Side-chain replacements in a nanobody designed against an L7ae-like ribosomal protein

The starting design is a nanobody of 125 residues that rests all three of its CDR loops against the 50S ribosomal protein L7ae-like protein from Bacillota. Every structure and every effect on binding described here is computed, and none is measured in a laboratory.

Target sequence: MYKKNMDKEKLEQMLNTSSKVVGSKQVLKGISDSTVRCVIVASDADAQIKKRIVAQAKAYGVEIVYVASKKRLGESAGVEVSAAAVGIVEAKA

Starting design: QVQLVESGGGLVQAGGSLRLACIASGRTFSTQAMAWFRQAPGKEREFVAAIYWITGITYYGESVKGRFTISRDNAKNTVYLQMNRLKPEDTAVYFCAAAKGAYNINSPASVYDFWGQGTQVTVSS

This is the structural model for those sequences.
Amino acid sequence: MYKKNMDKEKLEQMLNTSSKVVGSKQVLKGISDSTVRCVIVASDADAQIKKRIVAQAKAYGVEIVYVASKKRLGESAGVEVSAAAVGIVEAKA
Amino acid sequence: QVQLVESGGGLVQAGGSLRLACIASGRTFSTQAMAWFRQAPGKEREFVAAIYWITGITYYGESVKGRFTISRDNAKNTVYLQMNRLKPEDTAVYFCAAAKGAYNINSPASVYDFWGQGTQVTVSS
């Protein structure tokens, strides 16, 4: 499995320059319909949710990046709550 | 369905620098990563460096770490290889490659789905 934790500044830059979907349900859907190009997963997310997202991303060849916490991921994605996962839909120029 | 065109190769003295570029066209949205490989006469194709389009995370071959830098410009669908402190041992044809999948991209060439024609780099002593 490919793993790398991304620091907060790089995470925020990527999220601010990209369209995205937030939450495990939307991320799983986006992997299967090929709209999500990269998945960001919180390391402290529920183990079953992480396992499902990781398995689907691997099956579809989609890049996975880890961040330390759901709280940080939610904050960086611009939501008021924690987020287990975020999917990058397309990179902005 | 992805086309890759390399440029920037040439002749340079040992210790010098070159910058290679690889322009991707076609269904580029289907690729996760880009890489440079090189092949010297009589040798197998060697992994040089790789980069993910989205995250910009990079990998380097052992022989080029600290001397070469891979980068990308997503708006131009272009990947670069900055080659510094060049040695005669760096003489090779350099190939740009693209992978559809995100896994094992710092591994053998078989992971890569699309290839350019290559550009010659010659480092004289």

Residues are numbered sequentially along each chain, without an antibody numbering scheme. The site centres on the target strands bearing R37 and E63. In the binder's CDR1, T31 forms a hydrogen bond from its backbone to target R37, and Q32 bonds to the backbones of R37 and E63. In CDR2, Y52 lies against target E63, I54 against R37 and C38, and I57 against Y2 and K4, while T55 touches M6 and E63 and hydrogen-bonds to the latter. In CDR3, A102 rests on target E63 and shares a main-chain hydrogen bond with G61. Y103 covers target Y2, K58, G61 and V62 and bonds to the backbone of V62.

Each trial makes one or more replacements in the binder and is compared with the parent sequence, the best design up to that point.

Under A102->T, the predicted affinity of this binder falls steeply. The parent alanine sits close against target E63, with its backbone bonded to G61, whereas the variant cannot be placed on the target with confidence. Threonine branches at its first side-chain carbon, and there may be no room for that branch where two main chains approach so closely.

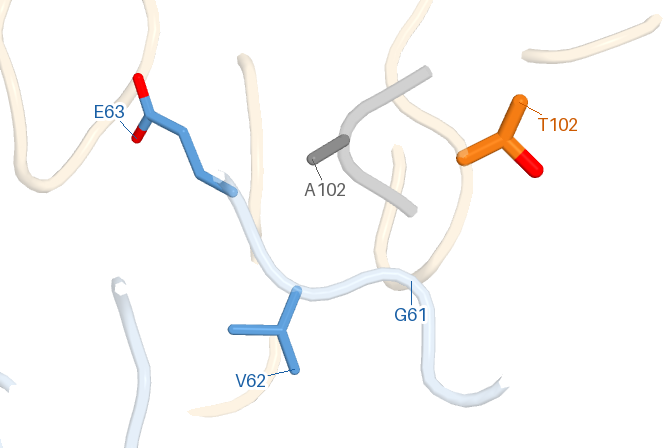
A102->T laid onto the parent's pose beside target G61, V62 and E63, with the old side chain in gray, the new one in orange and target residues in blue. Throughout, dashed lines are the polar contacts of just the one model drawn; some don't hold up in repeat predictions, and the text doesn't count them.

The variant combining Y52->I and I54->G shows a large predicted loss in affinity. It has no reliable binding arrangement. The first replacement takes an aromatic ring away from target E63, and the second removes the hydrophobic side chain that covered R37 and C38. Either could weaken the grip of CDR2, and this trial cannot separate them.

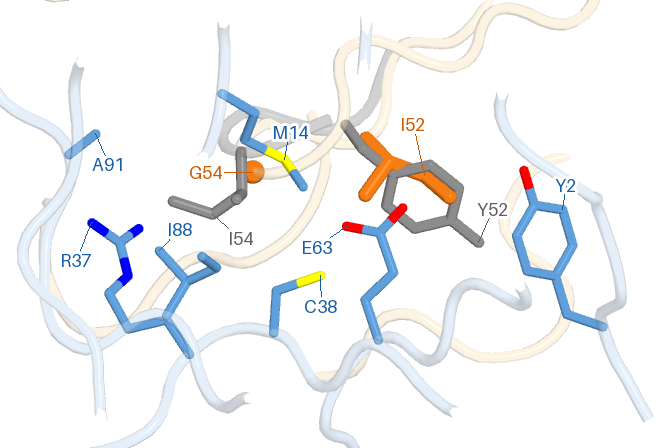
Y52->I and I54->G laid onto the parent's pose, with target residues including R37, C38, E63 and I88.

Applied to the parent sequence, Y52->H is predicted to disfavor binding strongly. The tyrosine's contact with target E63 gives way to an uncertain placement of the whole binder. Histidine is also aromatic, but it is smaller and more polar, so a ring alone appears insufficient here.

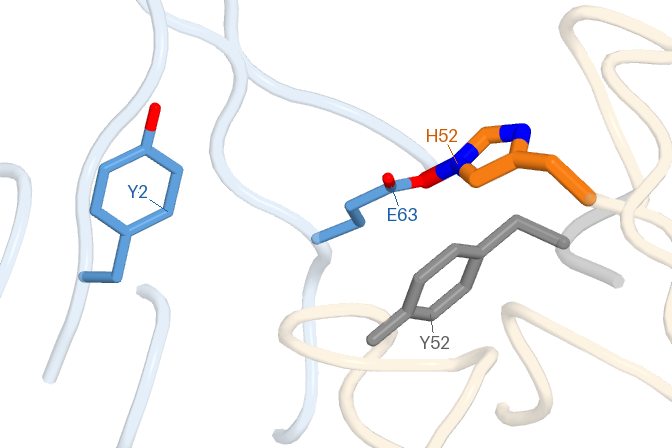
Y52->H with target Y2 and E63.

For this binder, F29->W is predicted to help binding. Both the old phenylalanine and the new tryptophan only graze target R37, so the contacts do not explain the gain. The larger ring might support the shape of CDR1, though that is conjecture. W29 enters the parent sequence.

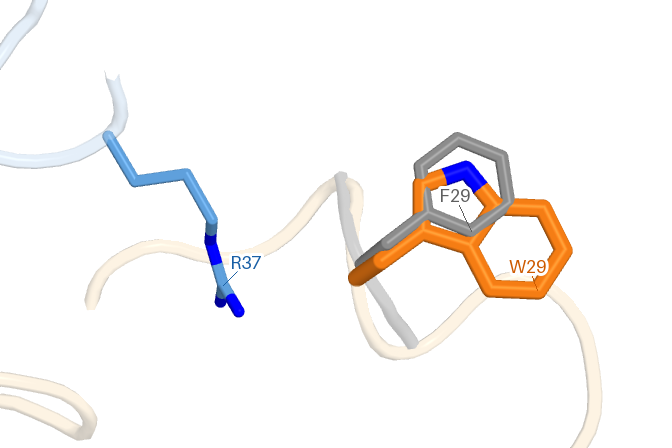
F29->W near target R37.

In this model, G101->S appears to leave the binder no better or worse at binding the target. This CDR3 position makes only a glancing contact with target G61, before and after. A small polar side chain seems to fit without adding anything, and the parent keeps its glycine.

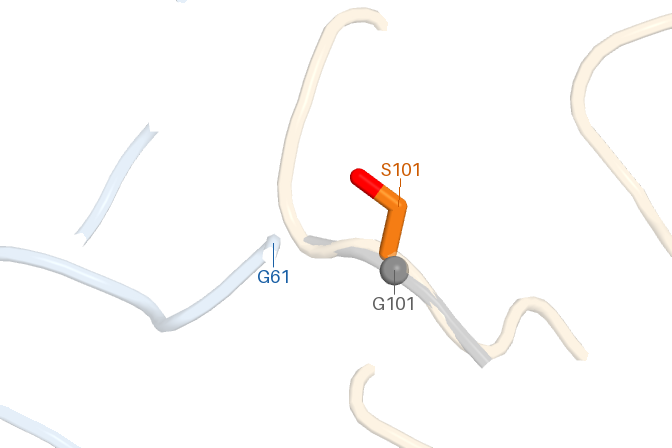
G101->S near target G61.

Under T31->S and T55->A together, the computed affinity drops sharply. No dependable complex is obtained. Binder T31 bonds to target R37 through its backbone, which serine could in principle also do, whereas alanine at 55 has no hydroxyl to offer E63. The lost hydroxyl is the likelier cause on chemical grounds, but neither replacement is tested alone.

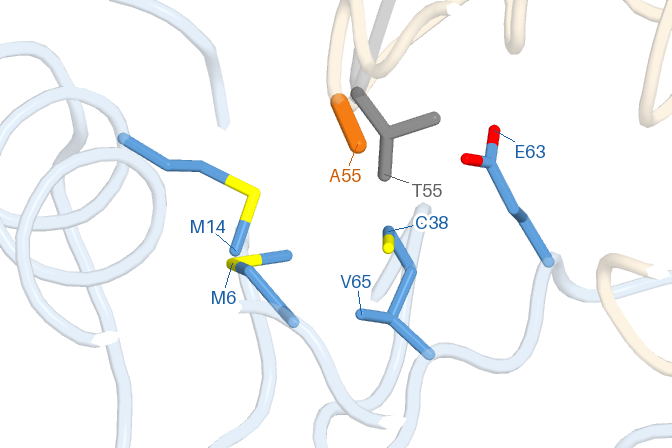
T55->A with target M6, M14, C38, E63 and V65.

The variant carrying Y59->W and A102->I has a much lower predicted affinity. Its position on the target is again unresolved. In the parent, Y59 merely brushes target Y2 and K4, while A102 is held against G61 and E63. Isoleucine branches as threonine does, so the result fits the idea of crowding at 102, although the tryptophan may also contribute.

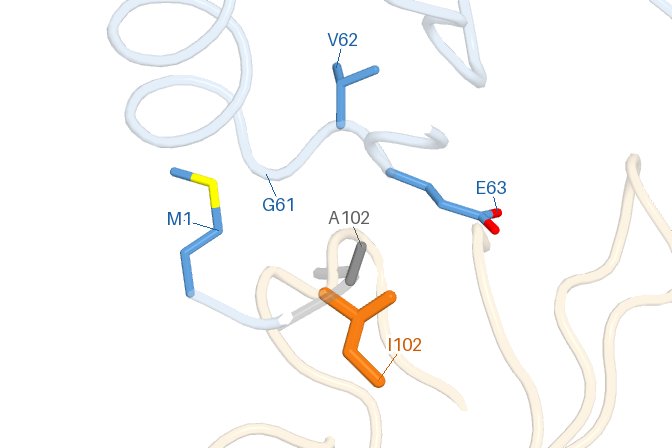
A102->I with target M1, G61, V62 and E63.

Applied to the parent sequence, the pair T31->I and Y103->D is predicted to be about neutral for binding. I31 keeps the backbone hydrogen bond to target R37, as suits an interaction that needs no particular side chain. D103 gives up the tyrosine's contacts with target K58, G61 and V62, including the hydrogen bond, and only skims M1. Those contacts may be worth less than they look, or the two replacements may offset each other. Neither is retained.

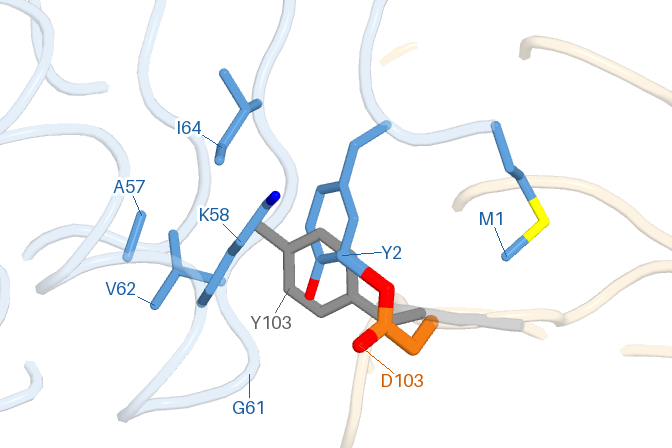
Y103->D with target residues including M1, K58, G61 and V62.

For this binder, T55->S is expected to improve binding. Serine keeps the hydrogen bond to target E63 and no longer presses against M6 and E63, while its backbone gains a hydrogen bond to K10, in a target helix. Shedding the methyl group may let the loop settle more comfortably with its hydroxyl still in place. S55 joins W29 in the parent sequence.

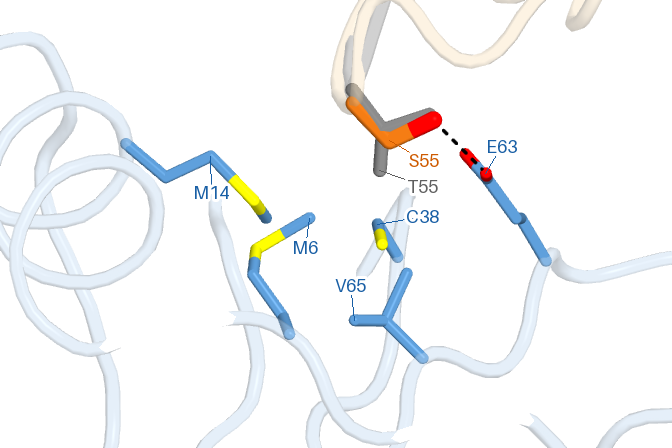
T55->S with target M6, M14, C38, E63 and V65.

In this model, Y52->K appears to leave the binder far worse at binding the target. Lysine still lies against target E63, and its positive charge might seem a natural match for glutamate, yet no salt bridge appears. A thin, flexible chain is probably a poor substitute for the broad, rigid face of tyrosine.

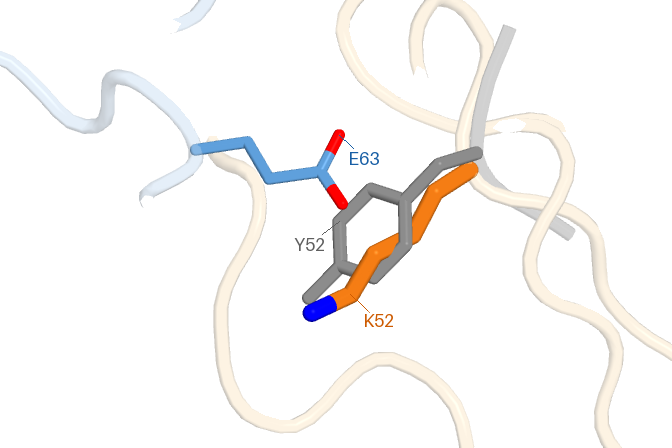
Y52->K beside target E63.

Under Y103->E, the predicted affinity hardly moves. Glutamate stays against target K58, a helix residue of opposite charge, but loses the contacts with G61 and V62 and the bond to the V62 backbone. As a lone replacement, it shows that the aromatic ring at 103 is dispensable in the model. The parent is unchanged.

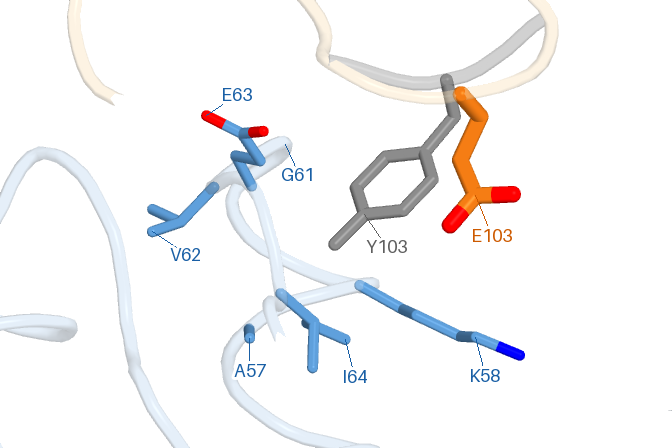
Y103->E with target residues including K58, G61, V62 and E63.

Variant Q32->Y gives a large computed loss in affinity. The parent glutamine bridges the backbones of target R37 and E63, and without it the binder finds no well-defined position. An amide can both donate and accept hydrogen bonds at the end of a slender chain, and a bulky phenol is unlikely to reproduce that geometry between the two strands.

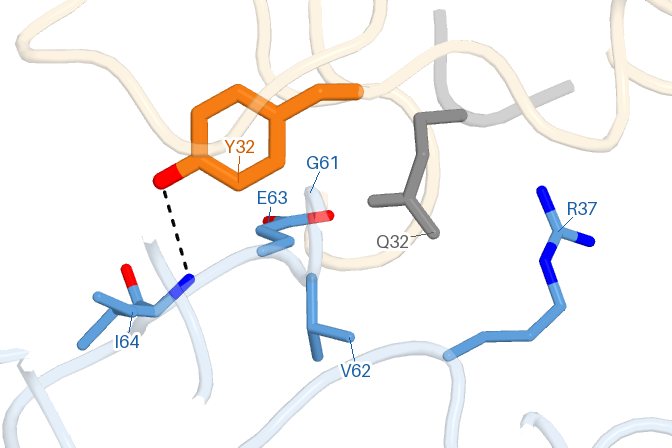
Q32->Y with target R37, G61, V62, E63 and I64.

Applied to the parent sequence, Y52->S with I57->K is predicted to disfavor binding heavily. The variant yields no trustworthy complex. Serine leaves little to cover target E63, while lysine brings a charge to a position where the parent's isoleucine now only lightly touches M6, E63 and V65. The earlier results at 52 make the missing tyrosine a sufficient explanation, so little can be inferred about the lysine.

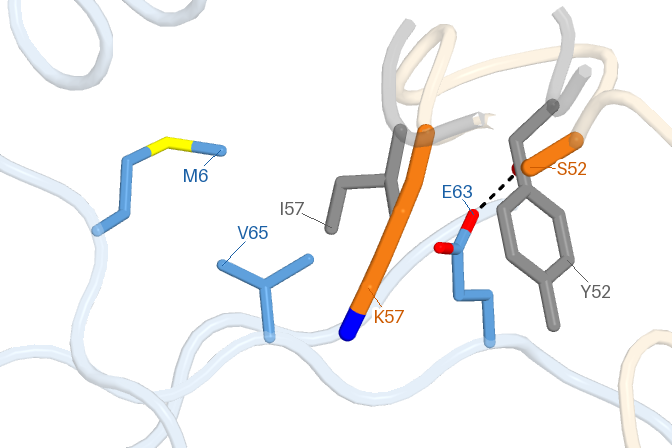
Y52->S and I57->K with target M6, E63 and V65.

For this binder, T31->I together with Y103->Q is essentially neutral for predicted binding. I31 again preserves the backbone bond to target R37. Glutamine at 103 retains much of the tyrosine's role, lying along target K58 and G61 and bonding to the backbone of V62. The pair is not carried forward.

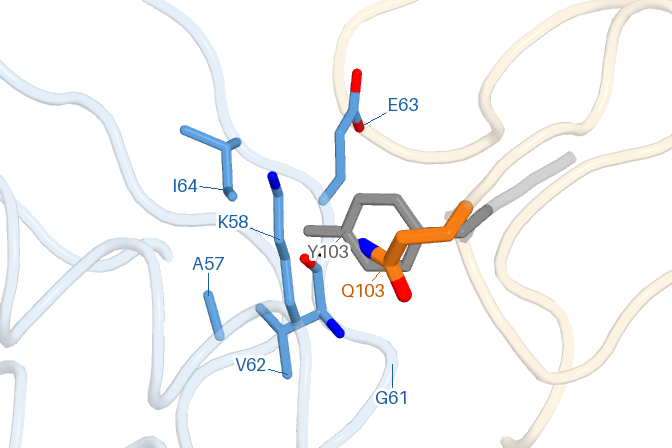
Y103->Q with target residues including K58, G61 and V62.

In this model, I57->Y combined with Y103->Q appears to leave the binder better at binding the target. Where isoleucine made only faint contacts, Y57 settles against target M6 and K10, whose long side chains offer suitable surfaces for an aromatic ring. Q103 makes the same contacts as in the preceding trial. Since that trial was neutral, Y57 is the more plausible source of the gain, though it is not tested alone. Both replacements enter the parent sequence.

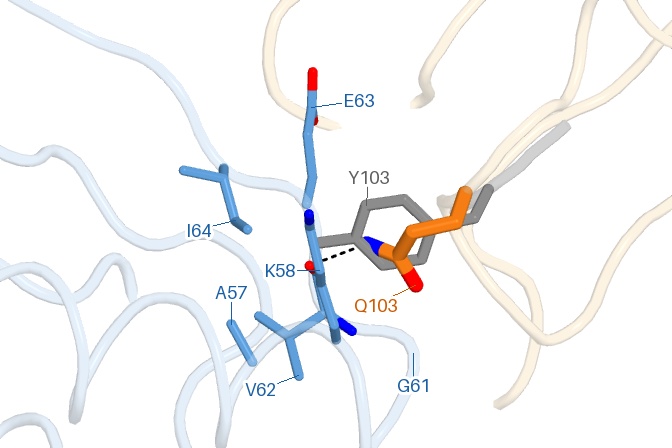
Y103->Q, one of this trial's replacements, with target residues including K58, G61 and V62.

Under Q103->I, the modelled affinity declines markedly. Isoleucine holds no stable contact with the target, and the whole binder shifts. Binder T31 loses its bond to target R37, and Q32 loses its bonds to the R37 and E63 backbones, leaning on G61 and E63 instead, while the S55 backbone gains a bond to E63. Lost contacts at 103 seem an incomplete explanation, because the aspartate variant also lost them and was tolerated. A branched, wholly nonpolar side chain may instead disturb CDR3 and, through it, the seating of the binder.

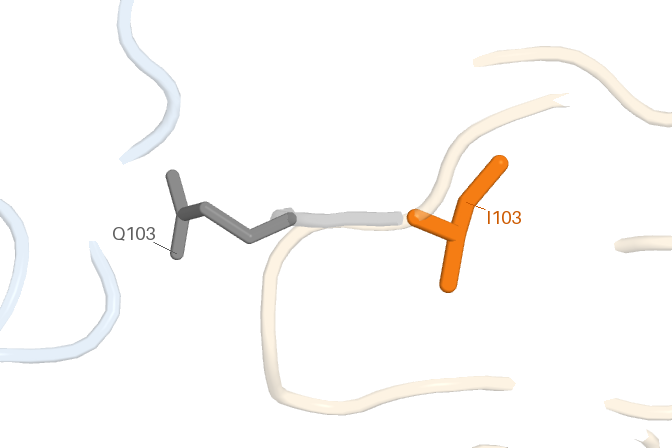
Q103->I, with the old binder laid onto the new pose and no target residue close enough to be drawn.

Variant Y52->V shows a severe loss in predicted affinity. Valine still touches target E63, and the S55 backbone gains a bond to that residue, but the surroundings loosen. Binder Q32 loses its bond to the E63 backbone, Y57 leaves target K10, and A102 leaves target V62. These changes span all three CDRs, suggesting that tyrosine at 52 helps hold its neighbours in position.

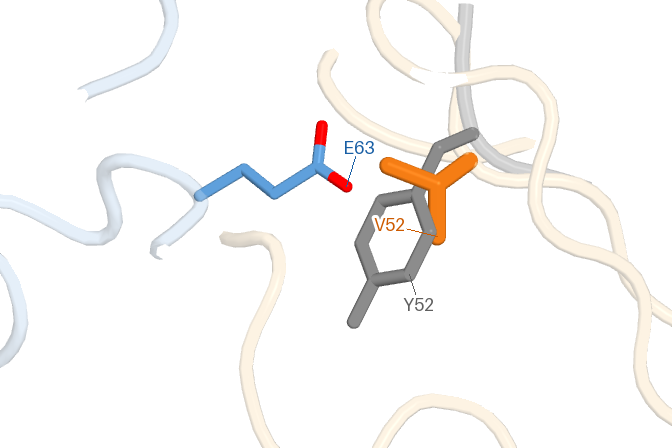
Y52->V beside target E63.

The best design overall carries F29->W, T55->S, I57->Y and Y103->Q. Its predicted binding is far better than that of the starting design, and its interface is modelled with confidence.

Final design: QVQLVESGGGLVQAGGSLRLACIASGRTWSTQAMAWFRQAPGKEREFVAAIYWISGYTYYGESVKGRFTISRDNAKNTVYLQMNRLKPEDTAVYFCAAAKGAQNINSPASVYDFWGQGTQVTVSS

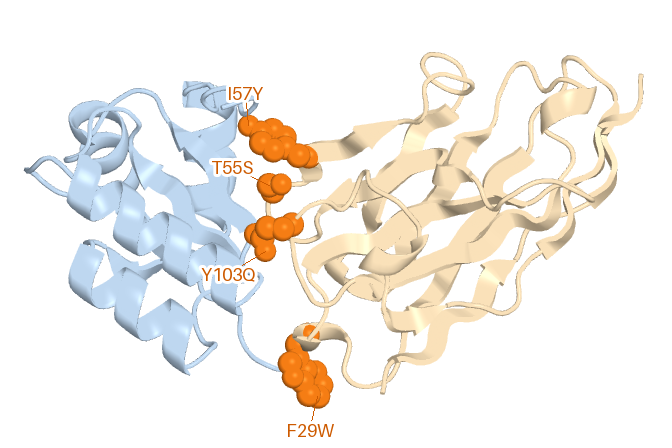
The final complex, with the target in pale blue, the binder in pale orange and the side chains that differ from the start as orange spheres.

The predictions favor a binder that closely surrounds target E63 and satisfies the exposed backbone near it. That calls for tyrosine at binder position 52, glutamine at 32 to bridge the R37 and E63 backbones, and a small residue such as alanine at 102, whose main chain bonds to G61. At 55 they favor serine, which bonds to target E63 and, through its backbone, to K10. Around this core, the best design places tyrosine at 57 against target M6 and K10, isoleucine at 54 against R37, C38 and I88, and tyrosine at 59 against Y2, although none of these is tested in isolation. Tryptophan is preferred to phenylalanine at 29 for reasons the contacts do not reveal.

There is more freedom at binder position 31, which binds through its backbone, at 101, which accepts serine, and at 103, which accommodates tyrosine or a polar or acidic side chain. The predictions argue against giving up the tyrosine at 52, even for a positive charge facing E63, against an aromatic ring in place of Q32, and against side chains that branch next to the backbone at 102 or 103. Removing the hydroxyl at 55 is also suspect, though that evidence comes from a paired replacement.